A methionine at the very start of the chain marks one edge of this site on Rpo11, a DNA-directed RNA polymerase subunit from Thermoplasmata. Beside it, strands and helices form a largely hydrophobic face, which the 92-residue minibinder covers mainly with its third helix. All structures and binding effects here are computed and would need checking in the lab.

Target: MQITVVNENEDTVRLSLKDVNTTVIEAIIDGLNKDANVVYARYIVDHPDLTDPMLEIKMAKGSYKDALLKASKAFEEYFKSVQTA

Starting binder, the first incumbent: GNVFEFDFPSPKEALQFFRNLILALGGPDPKGADKYSDKEIENEIRSRFREVTGEKDVEVEFDQKAGSIRITSDSEAVERIITLAALLQALQ

The two are predicted to dock like this:
């Protein structure tokens, strides 16, 4: 997999996603959209045959890094609860 | 199993990916990562994956000098953590 910044400004970043599992990205997007500091996170496909898909994140407050790490912690808690059930 | 391969331009960027992977696993930033041997890095990553996801069969190959890492697992939980680390790497 290869992930690169395509565009970035004060509150918005767009990332190109080469060979990234769509199910995984959708789960990360779901976690991000539950964060009050995130205005939106969305999956973008302009030309599925010609371009890689993209992830766009817009922050109301705080950093993309903190939001991503927070979304990851929600995954850990979910997986632990399923394993013990 | 799925194989996740990363080739970085430098040992410094490979070590940064190690740091981002540990952060994605909920651990503290491993300060002094440049002092770890490749085997110590592999063991730390494997141990953290087991602790966080319960996965015992995560294969890790780290070559600091080549700037490469390979992780092998069938686990979606492992894939999600690797994907998060790659996102963090891109944003640094």
């Amino acid at each position: 997999m290869q992930i690169t910044v395509v565009n970035e400004n004060e509150d918005t970043v767009r990332l190109s996603l080469k060979d990234v599992n769509t199910t995984v990205i959708e789960a990360i997007i779901d976690g991000l959209n539950k964060d009050a500091n995130v205005v939106y996170a969305r999956y973008i496909v302009d030309h599925p045959d010609l371009t890689d898909p993209m992830l766009e994140i817009k922050m109301a407050k705080g950093s993309y890094k903190d939001a991503l790490l927070k979304a990851s912690k929600a995954f850990e808690e979910y997986f632990k609860s399923v394993q013990t059930a | 199993g799925n194989v996740f391969e990363f080739d970085f331009p430098s040992p410094k960027e490979a070590l940064q990916f190690f740091r981002n992977l540990i952060l994605a696993l909920g651990g503290p930033d491993p300060k002094g990562a440049d002092k770890y041997s490749d085997k110590e890095i592999e063991n730390e990553i494997r141990s953290r994956f087991r602790e966080v996801t319960g996965e015992k069969d995560v294969e890790v190959e780290f070559d600091q000098k080549a700037g490469s890492i390979r992780i092998t697992s069938d686990s979606e939980a492992v894939e999600r953590i690797i994907t998060l680390a790659a996102l963090l790497q891109a944003l640094q």

### Design 1: Ala24 and Ala90

If the binder takes alanine 24 to lysine and alanine 90 to serine, binding is predicted to weaken sharply. Ala24 made a backbone hydrogen bond to target Ser72, and Ala90 rested against target Ile3. The variant cannot be placed reliably, so its contacts offer no explanation.

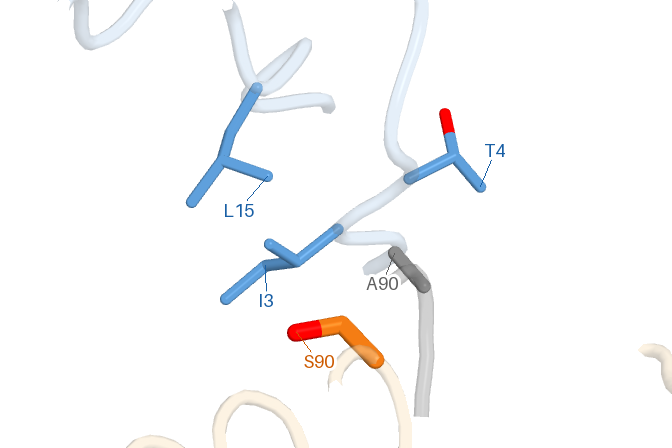
Alanine 90 to serine, with the old side chain gray, the new one orange, and target Ile3, Thr4 and Leu15 blue. Dashes in these pictures mark polar contacts in a single prediction; some don't hold up in repeat predictions, and the text doesn't count them.

### Design 2: Leu84 and Leu91

Now, with leucine 84 to tryptophan and leucine 91 to tyrosine, predicted binding gets much worse. Trp84 trades target Leu68 for Ile28, Ala71 and Phe75, while Tyr91 keeps target Tyr64 but loses Val13 and Leu15. The rings may be too bulky for helix 3 to seat properly.

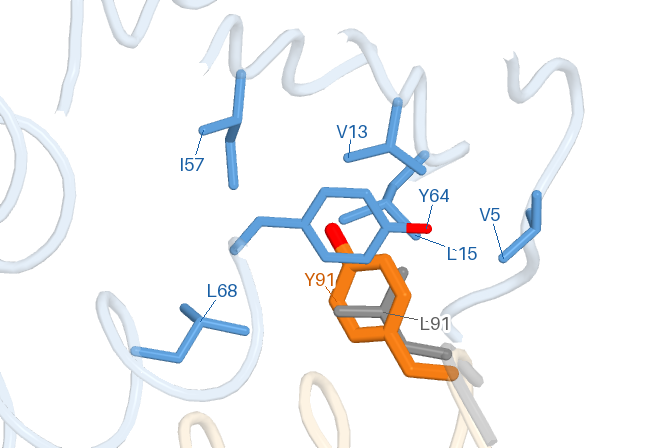
Leucine 91 to tyrosine, near target Val13, Leu15 and Tyr64.

### Design 3: Ile82 and Leu84

When isoleucine 82 to alanine and leucine 84 to alanine enter the incumbent, modelled binding is weakened. Ile82 only grazed target Met1, but Leu84 sat against target Leu68 and Ser72. Ala84 hardly reaches the target, which plausibly leaves a gap under helix 3.

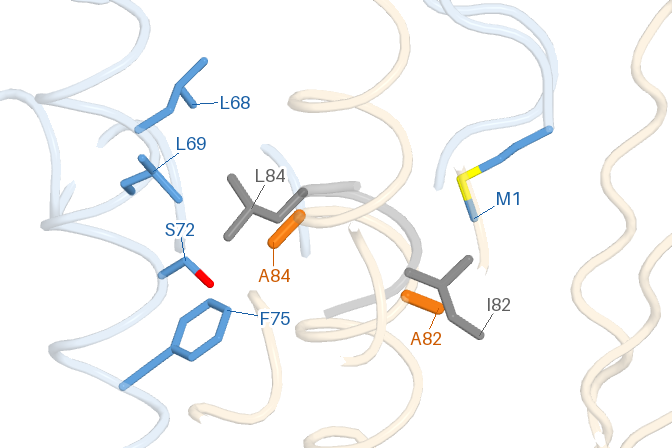
Leucine 84 and isoleucine 82 to alanine, near target Met1, Leu68 and Ser72.

### Design 4: Gly32 and Leu87

From what the model says, glycine 32 to aspartate with leucine 87 to isoleucine likely enhances binding, and both carry forward. Loop position 32 has no lasting target contact either way. Ile87 keeps target Ile3 and Leu68 but drops Ile28 and Leu55, and binder Leu88 and Leu91 also lose packing, so the contacts don't explain the gain.

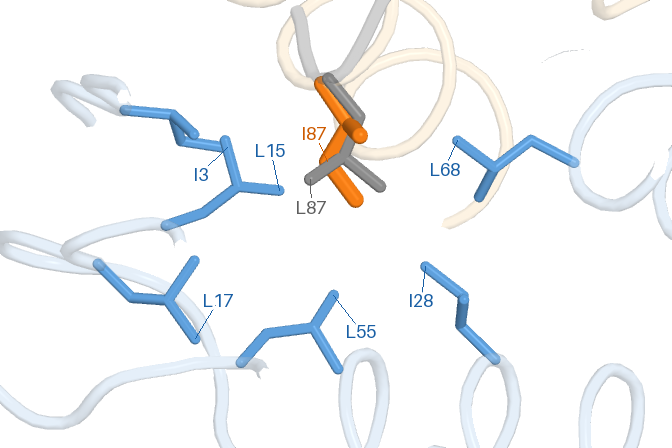
Leucine 87 to isoleucine, near target Ile3, Ile28, Leu55 and Leu68.

### Design 5: Glu79 and Arg80

For the complex, glutamate 79 to arginine with arginine 80 to lysine is predicted to be strongly affinity-reducing. Arg79 still lies against target Asn21 and Val24 but lacks glutamate's hydrogen bond to Asn21, and the shorter Lys80 loses target Ile28. Either loss, or the charge reversal, could contribute.

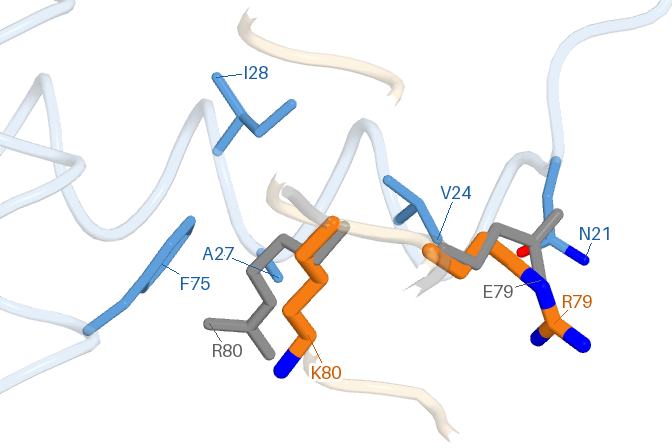
Arginine 80 to lysine and glutamate 79 to arginine, near target Asn21, Val24 and Ile28.

### Design 6: Glu76 and Glu79

If the binder takes glutamate 76 to glutamine and glutamate 79 to asparagine, binding is expected to stay about the same. Position 76 still only skims the target, and Asn79 keeps just target Val24. The hydrogen bond to target Asn21 therefore looks dispensable, and its loss alone is unlikely to explain design 5.

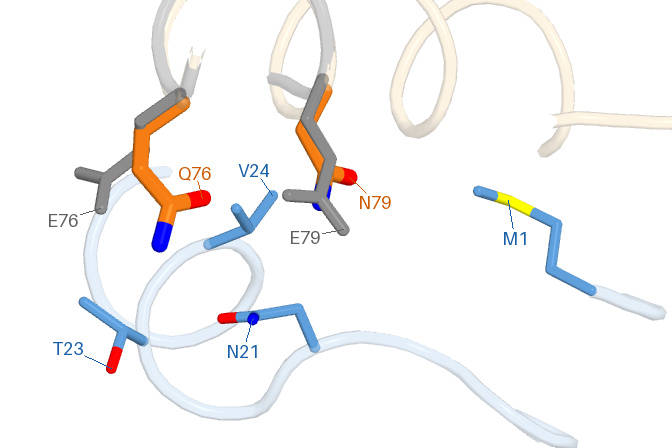
Glutamate 79 to asparagine and glutamate 76 to glutamine, near target Asn21 and Val24.

### Design 7: Leu25 and Arg50

When it comes to leucine 25 to proline and arginine 50 to methionine, computed binding gets worse. Both positions lose their faint target contacts, and binder Ala24 loses its bond to target Ser72. Proline, having no backbone NH, may distort the end of helix 1.

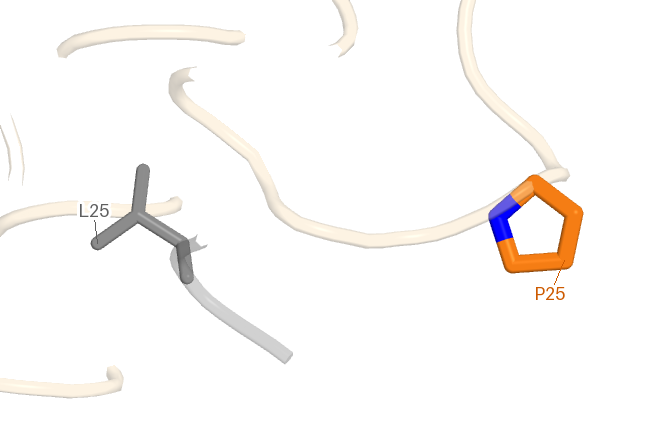
Leucine 25 to proline, with the old binder laid onto the new pose.

### Design 8: Phe6 and Val52

When phenylalanine 6 to glutamine and valine 52 to proline are introduced, predicted binding is weakened. On strand 1, polar Gln6 only brushes target Met1, where the ring had packed. In helix 2, Pro52 gives up target Glu76 and a backbone hydrogen bond to target Gln83, so both flanks appear to loosen.

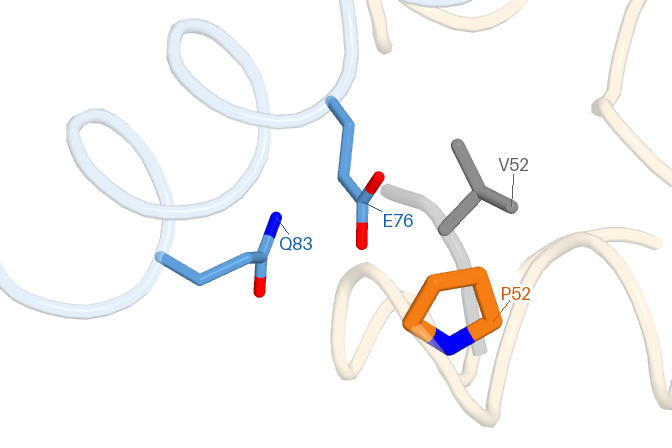
Valine 52 to proline, near target Glu76 and Gln83.

### Design 9: Gly26 and Leu88

According to the model, glycine 26 to tyrosine with leucine 88 to tryptophan likely diminishes binding. Tyr26 adds packing and hydrogen bonds to the backbone of target Leu69 and Lys73, while Trp88 keeps target Leu68 and Leu69. The contacts don't explain the drop, though replacing a loop glycine or crowding helix 3 might cause strain.

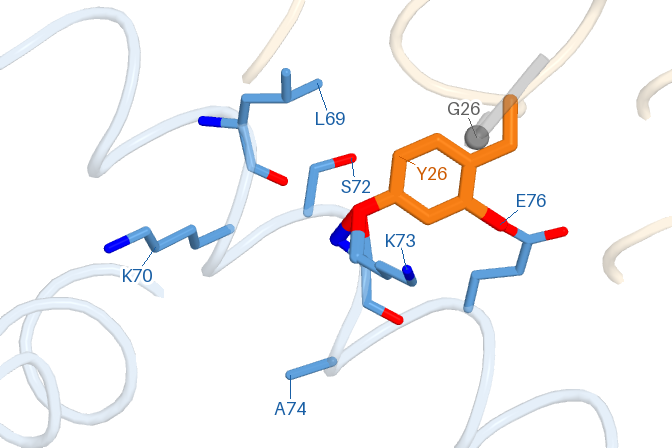
Glycine 26 to tyrosine, near target Leu69, Ser72, Lys73 and Glu76.

### Design 10: Glu51 and Val52

In the modelled complex, glutamate 51 to aspartate with valine 52 to leucine is affinity-neutral. The shorter Asp51 loses light contact with target Lys80 and Gln83. Leu52 reaches target Phe79 but loses the backbone bond to Gln83, so the effects may cancel.

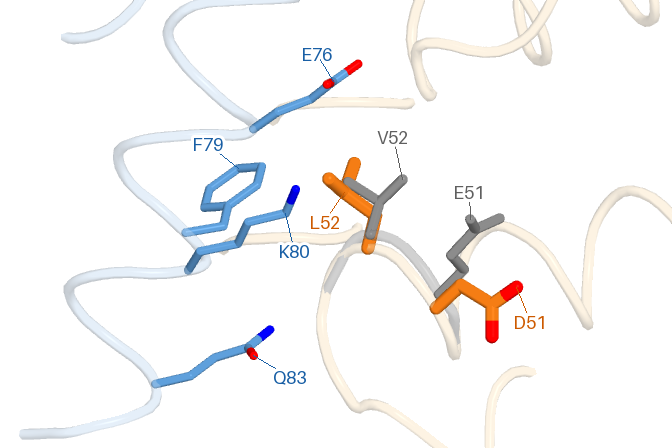
Valine 52 to leucine and glutamate 51 to aspartate, near target Phe79, Lys80 and Gln83.

### Design 11: Ala24 and Leu91

If alanine 24 to aspartate and leucine 91 to arginine go in, binding is predicted to weaken. Asp24 loses the bond to target Ser72, and Arg91 leaves target Tyr64, making a backbone-to-backbone hydrogen bond with target Val5. Despite new contacts nearby, charge may be a poor substitute for these nonpolar side chains.

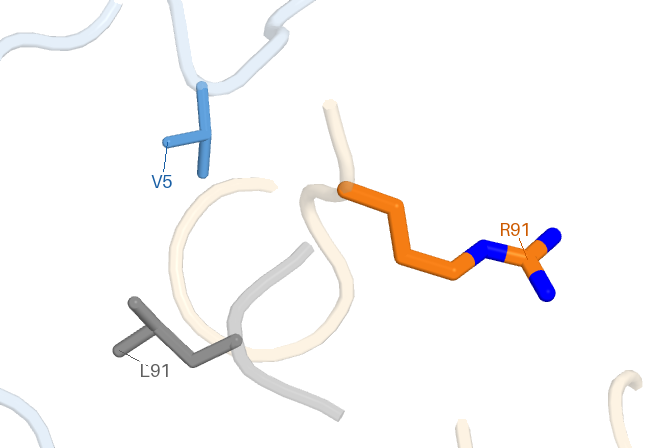
Leucine 91 to arginine near target Val5, with the old binder laid onto the new pose.

### Design 12: Glu79 and Ile87

Now, with glutamate 79 to isoleucine and isoleucine 87 to glutamine, predicted binding gets much worse. No dependable arrangement of the complex emerges. Ile87 lay against target Ile3 and Leu68, where burying an amide would probably be costly, but putting isoleucine beside target Asn21 could also matter.

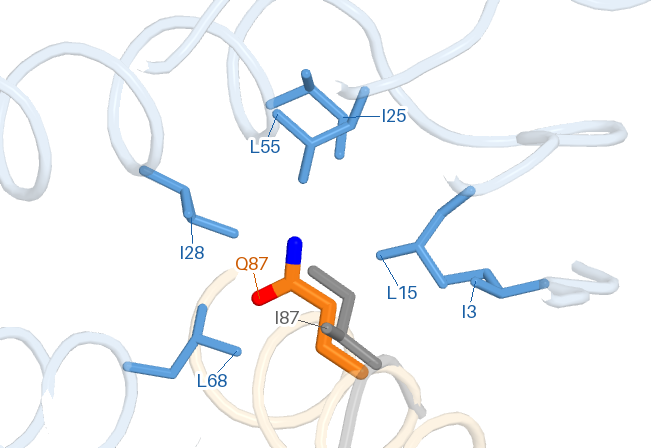
Isoleucine 87 to glutamine, laid onto the earlier design's pose, near target Ile3, Ile28 and Leu68.

### Design 13: Glu51 and Leu91

When glutamate 51 to threonine and leucine 91 to isoleucine enter the incumbent, computed binding is essentially unchanged. Position 51 stays marginal, while Ile91 holds target Tyr64 and adds Lys65. A similarly sized aliphatic residue seems acceptable at this end of helix 3.

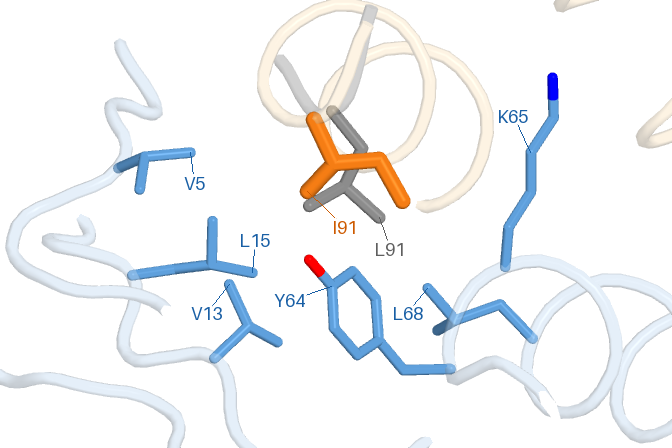
Leucine 91 to isoleucine, near target Tyr64 and Lys65.

### Design 14: Leu23 and Gly54

The model says leucine 23 to tyrosine with glycine 54 to tyrosine likely diminishes binding. Glancing contacts become firmer: Tyr23 leans on target Leu69, and Tyr54 hydrogen bonds to target Gln83. That doesn't account for the decline, though the binder's loop may need glycine's backbone freedom.

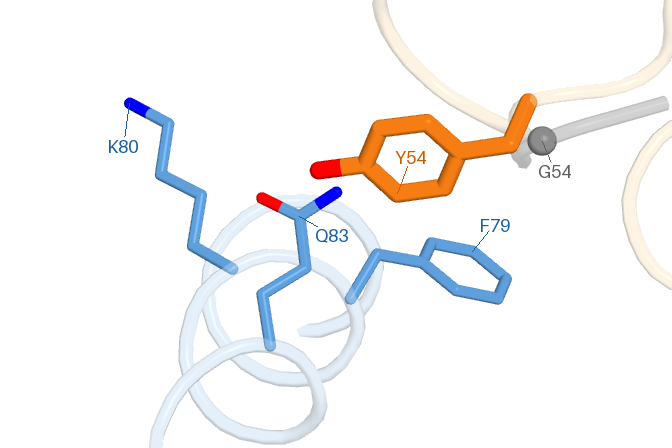
Glycine 54 to tyrosine, near target Phe79, Lys80 and Gln83.

### Design 15: Ala24 and Arg80

For the complex, alanine 24 to glycine with arginine 80 to leucine is predicted to be affinity-enhancing, and becomes the incumbent. Gly24 loses the bond to target Ser72. Leu80 keeps target Val24, Ile28 and Phe75 and trades Ala27 for Phe79, a greasy patch that plausibly prefers leucine to a charged group. Binder Val52 and Ile81 also reach target Phe79, and binder Glu51 gains a salt bridge with target Lys80.

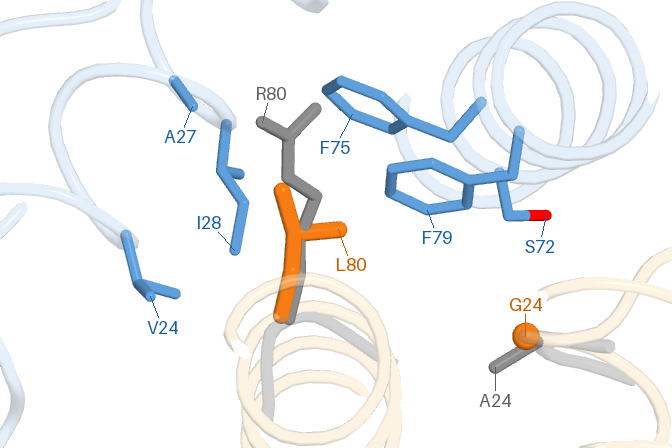
Arginine 80 to leucine and alanine 24 to glycine, near target Ile28, Ser72, Phe75 and Phe79.

### Design 16: Gly24 and Glu76

If the binder takes glycine 24 to alanine and glutamate 76 to methionine, binding is expected to improve, and both are kept. The restored Ala24 still only grazes target Ser72. Met76 settles against target Val24, which glutamate merely skimmed, perhaps extending the hydrophobic face of helix 3.

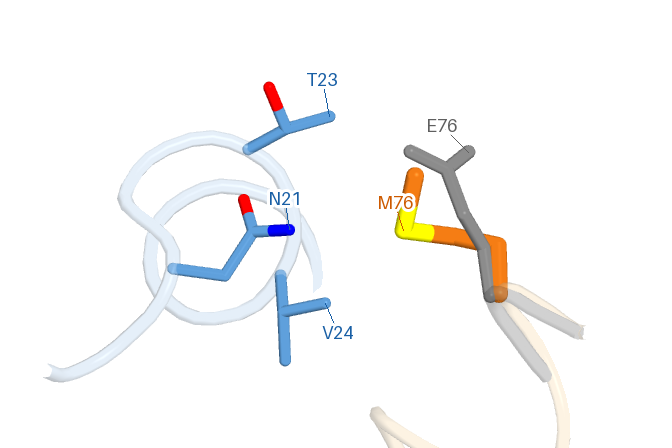
Glutamate 76 to methionine, near target Asn21, Thr23 and Val24.

### Design 17: Phe4 and Leu84

As for phenylalanine 4 to tyrosine and leucine 84 to methionine, predicted binding stays about where it was. Tyr4 preserves the ring against target Met1. Met84 keeps target Ile28 and Ser72 and adds Leu68 and Ala71, so a flexible hydrophobe apparently serves as well as leucine.

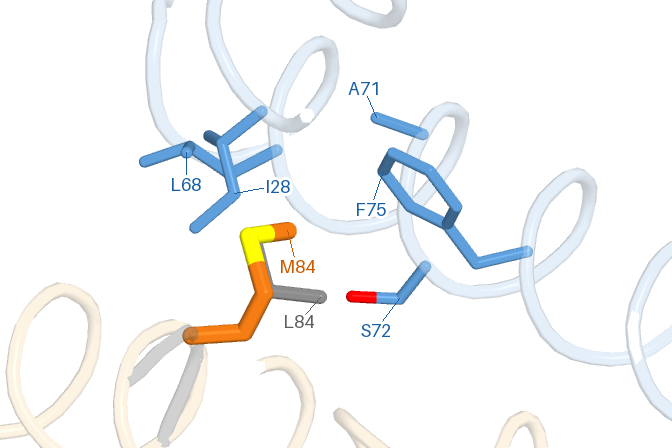
Leucine 84 to methionine, near target Ile28, Leu68, Ala71 and Ser72.

### Design 18: Gly54 and Ala77

When glycine 54 to leucine and alanine 77 to isoleucine are introduced, modelled binding is weakened. Leu54 meets target Gln83 and Ile77 keeps target Phe79, but binder Leu80 loses target Ile28 and Phe79, and binder Glu51 loses a backbone bond to Gln83. The added bulk may displace useful neighbours.

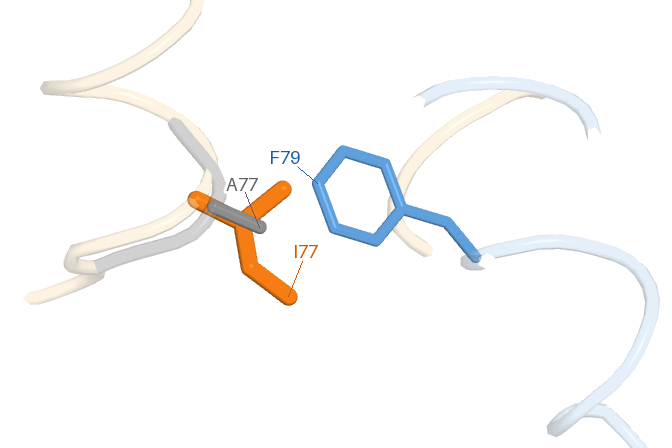
Alanine 77 to isoleucine, near target Phe79.

### What this target wants

The best overall is design 16, predicted to bind far better than the start. It carries glycine 32 to aspartate, glutamate 76 to methionine, arginine 80 to leucine and leucine 87 to isoleucine.

Final binder: GNVFEFDFPSPKEALQFFRNLILALGGPDPKDADKYSDKEIENEIRSRFREVTGEKDVEVEFDQKAGSIRITSDSMAVELIITLAAILQALQ

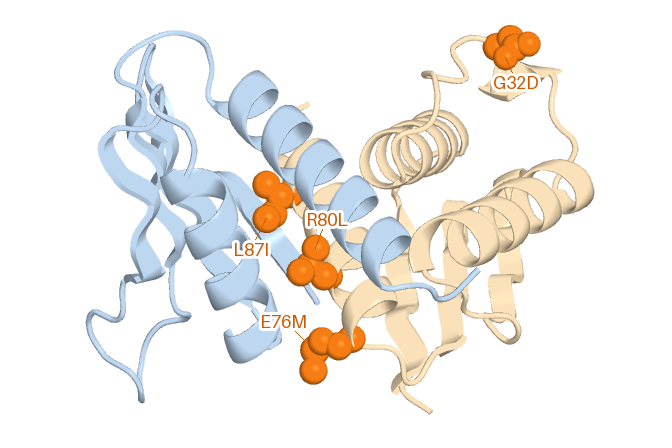
The final complex, with the target pale blue, the binder pale orange and side chains that differ from the start as orange spheres.

Mutations came in pairs, so preferences at single positions are inferences. The predictions favor medium-sized hydrophobes along binder helix 3: Met76 on target Val24, Leu80 against target Phe75 and Phe79, leucine or methionine at 84 on target Ile28, Ile87 on target Ile3 and Leu68, Leu88 on target Leu68 and Leu69, and leucine or isoleucine at 91 on target Tyr64. The binder's smaller Ala77, Thr83, Ala86 and Ala90 complete that face, with glutamate or asparagine at 79 on its edge.

On the flanks, they favor binder aromatics at 4 and 6 over target Met1, valine or leucine at 52 near target Phe79, a small residue at 24, and loop glycines at 26 and 54. They disfavor prolines at 25 and 52, large rings at 84, 88 and 91, alanine at 84, and polar or charged replacements at 87, 90 and 91. Extra contacts from bulkier side chains do not by themselves bring better predicted binding.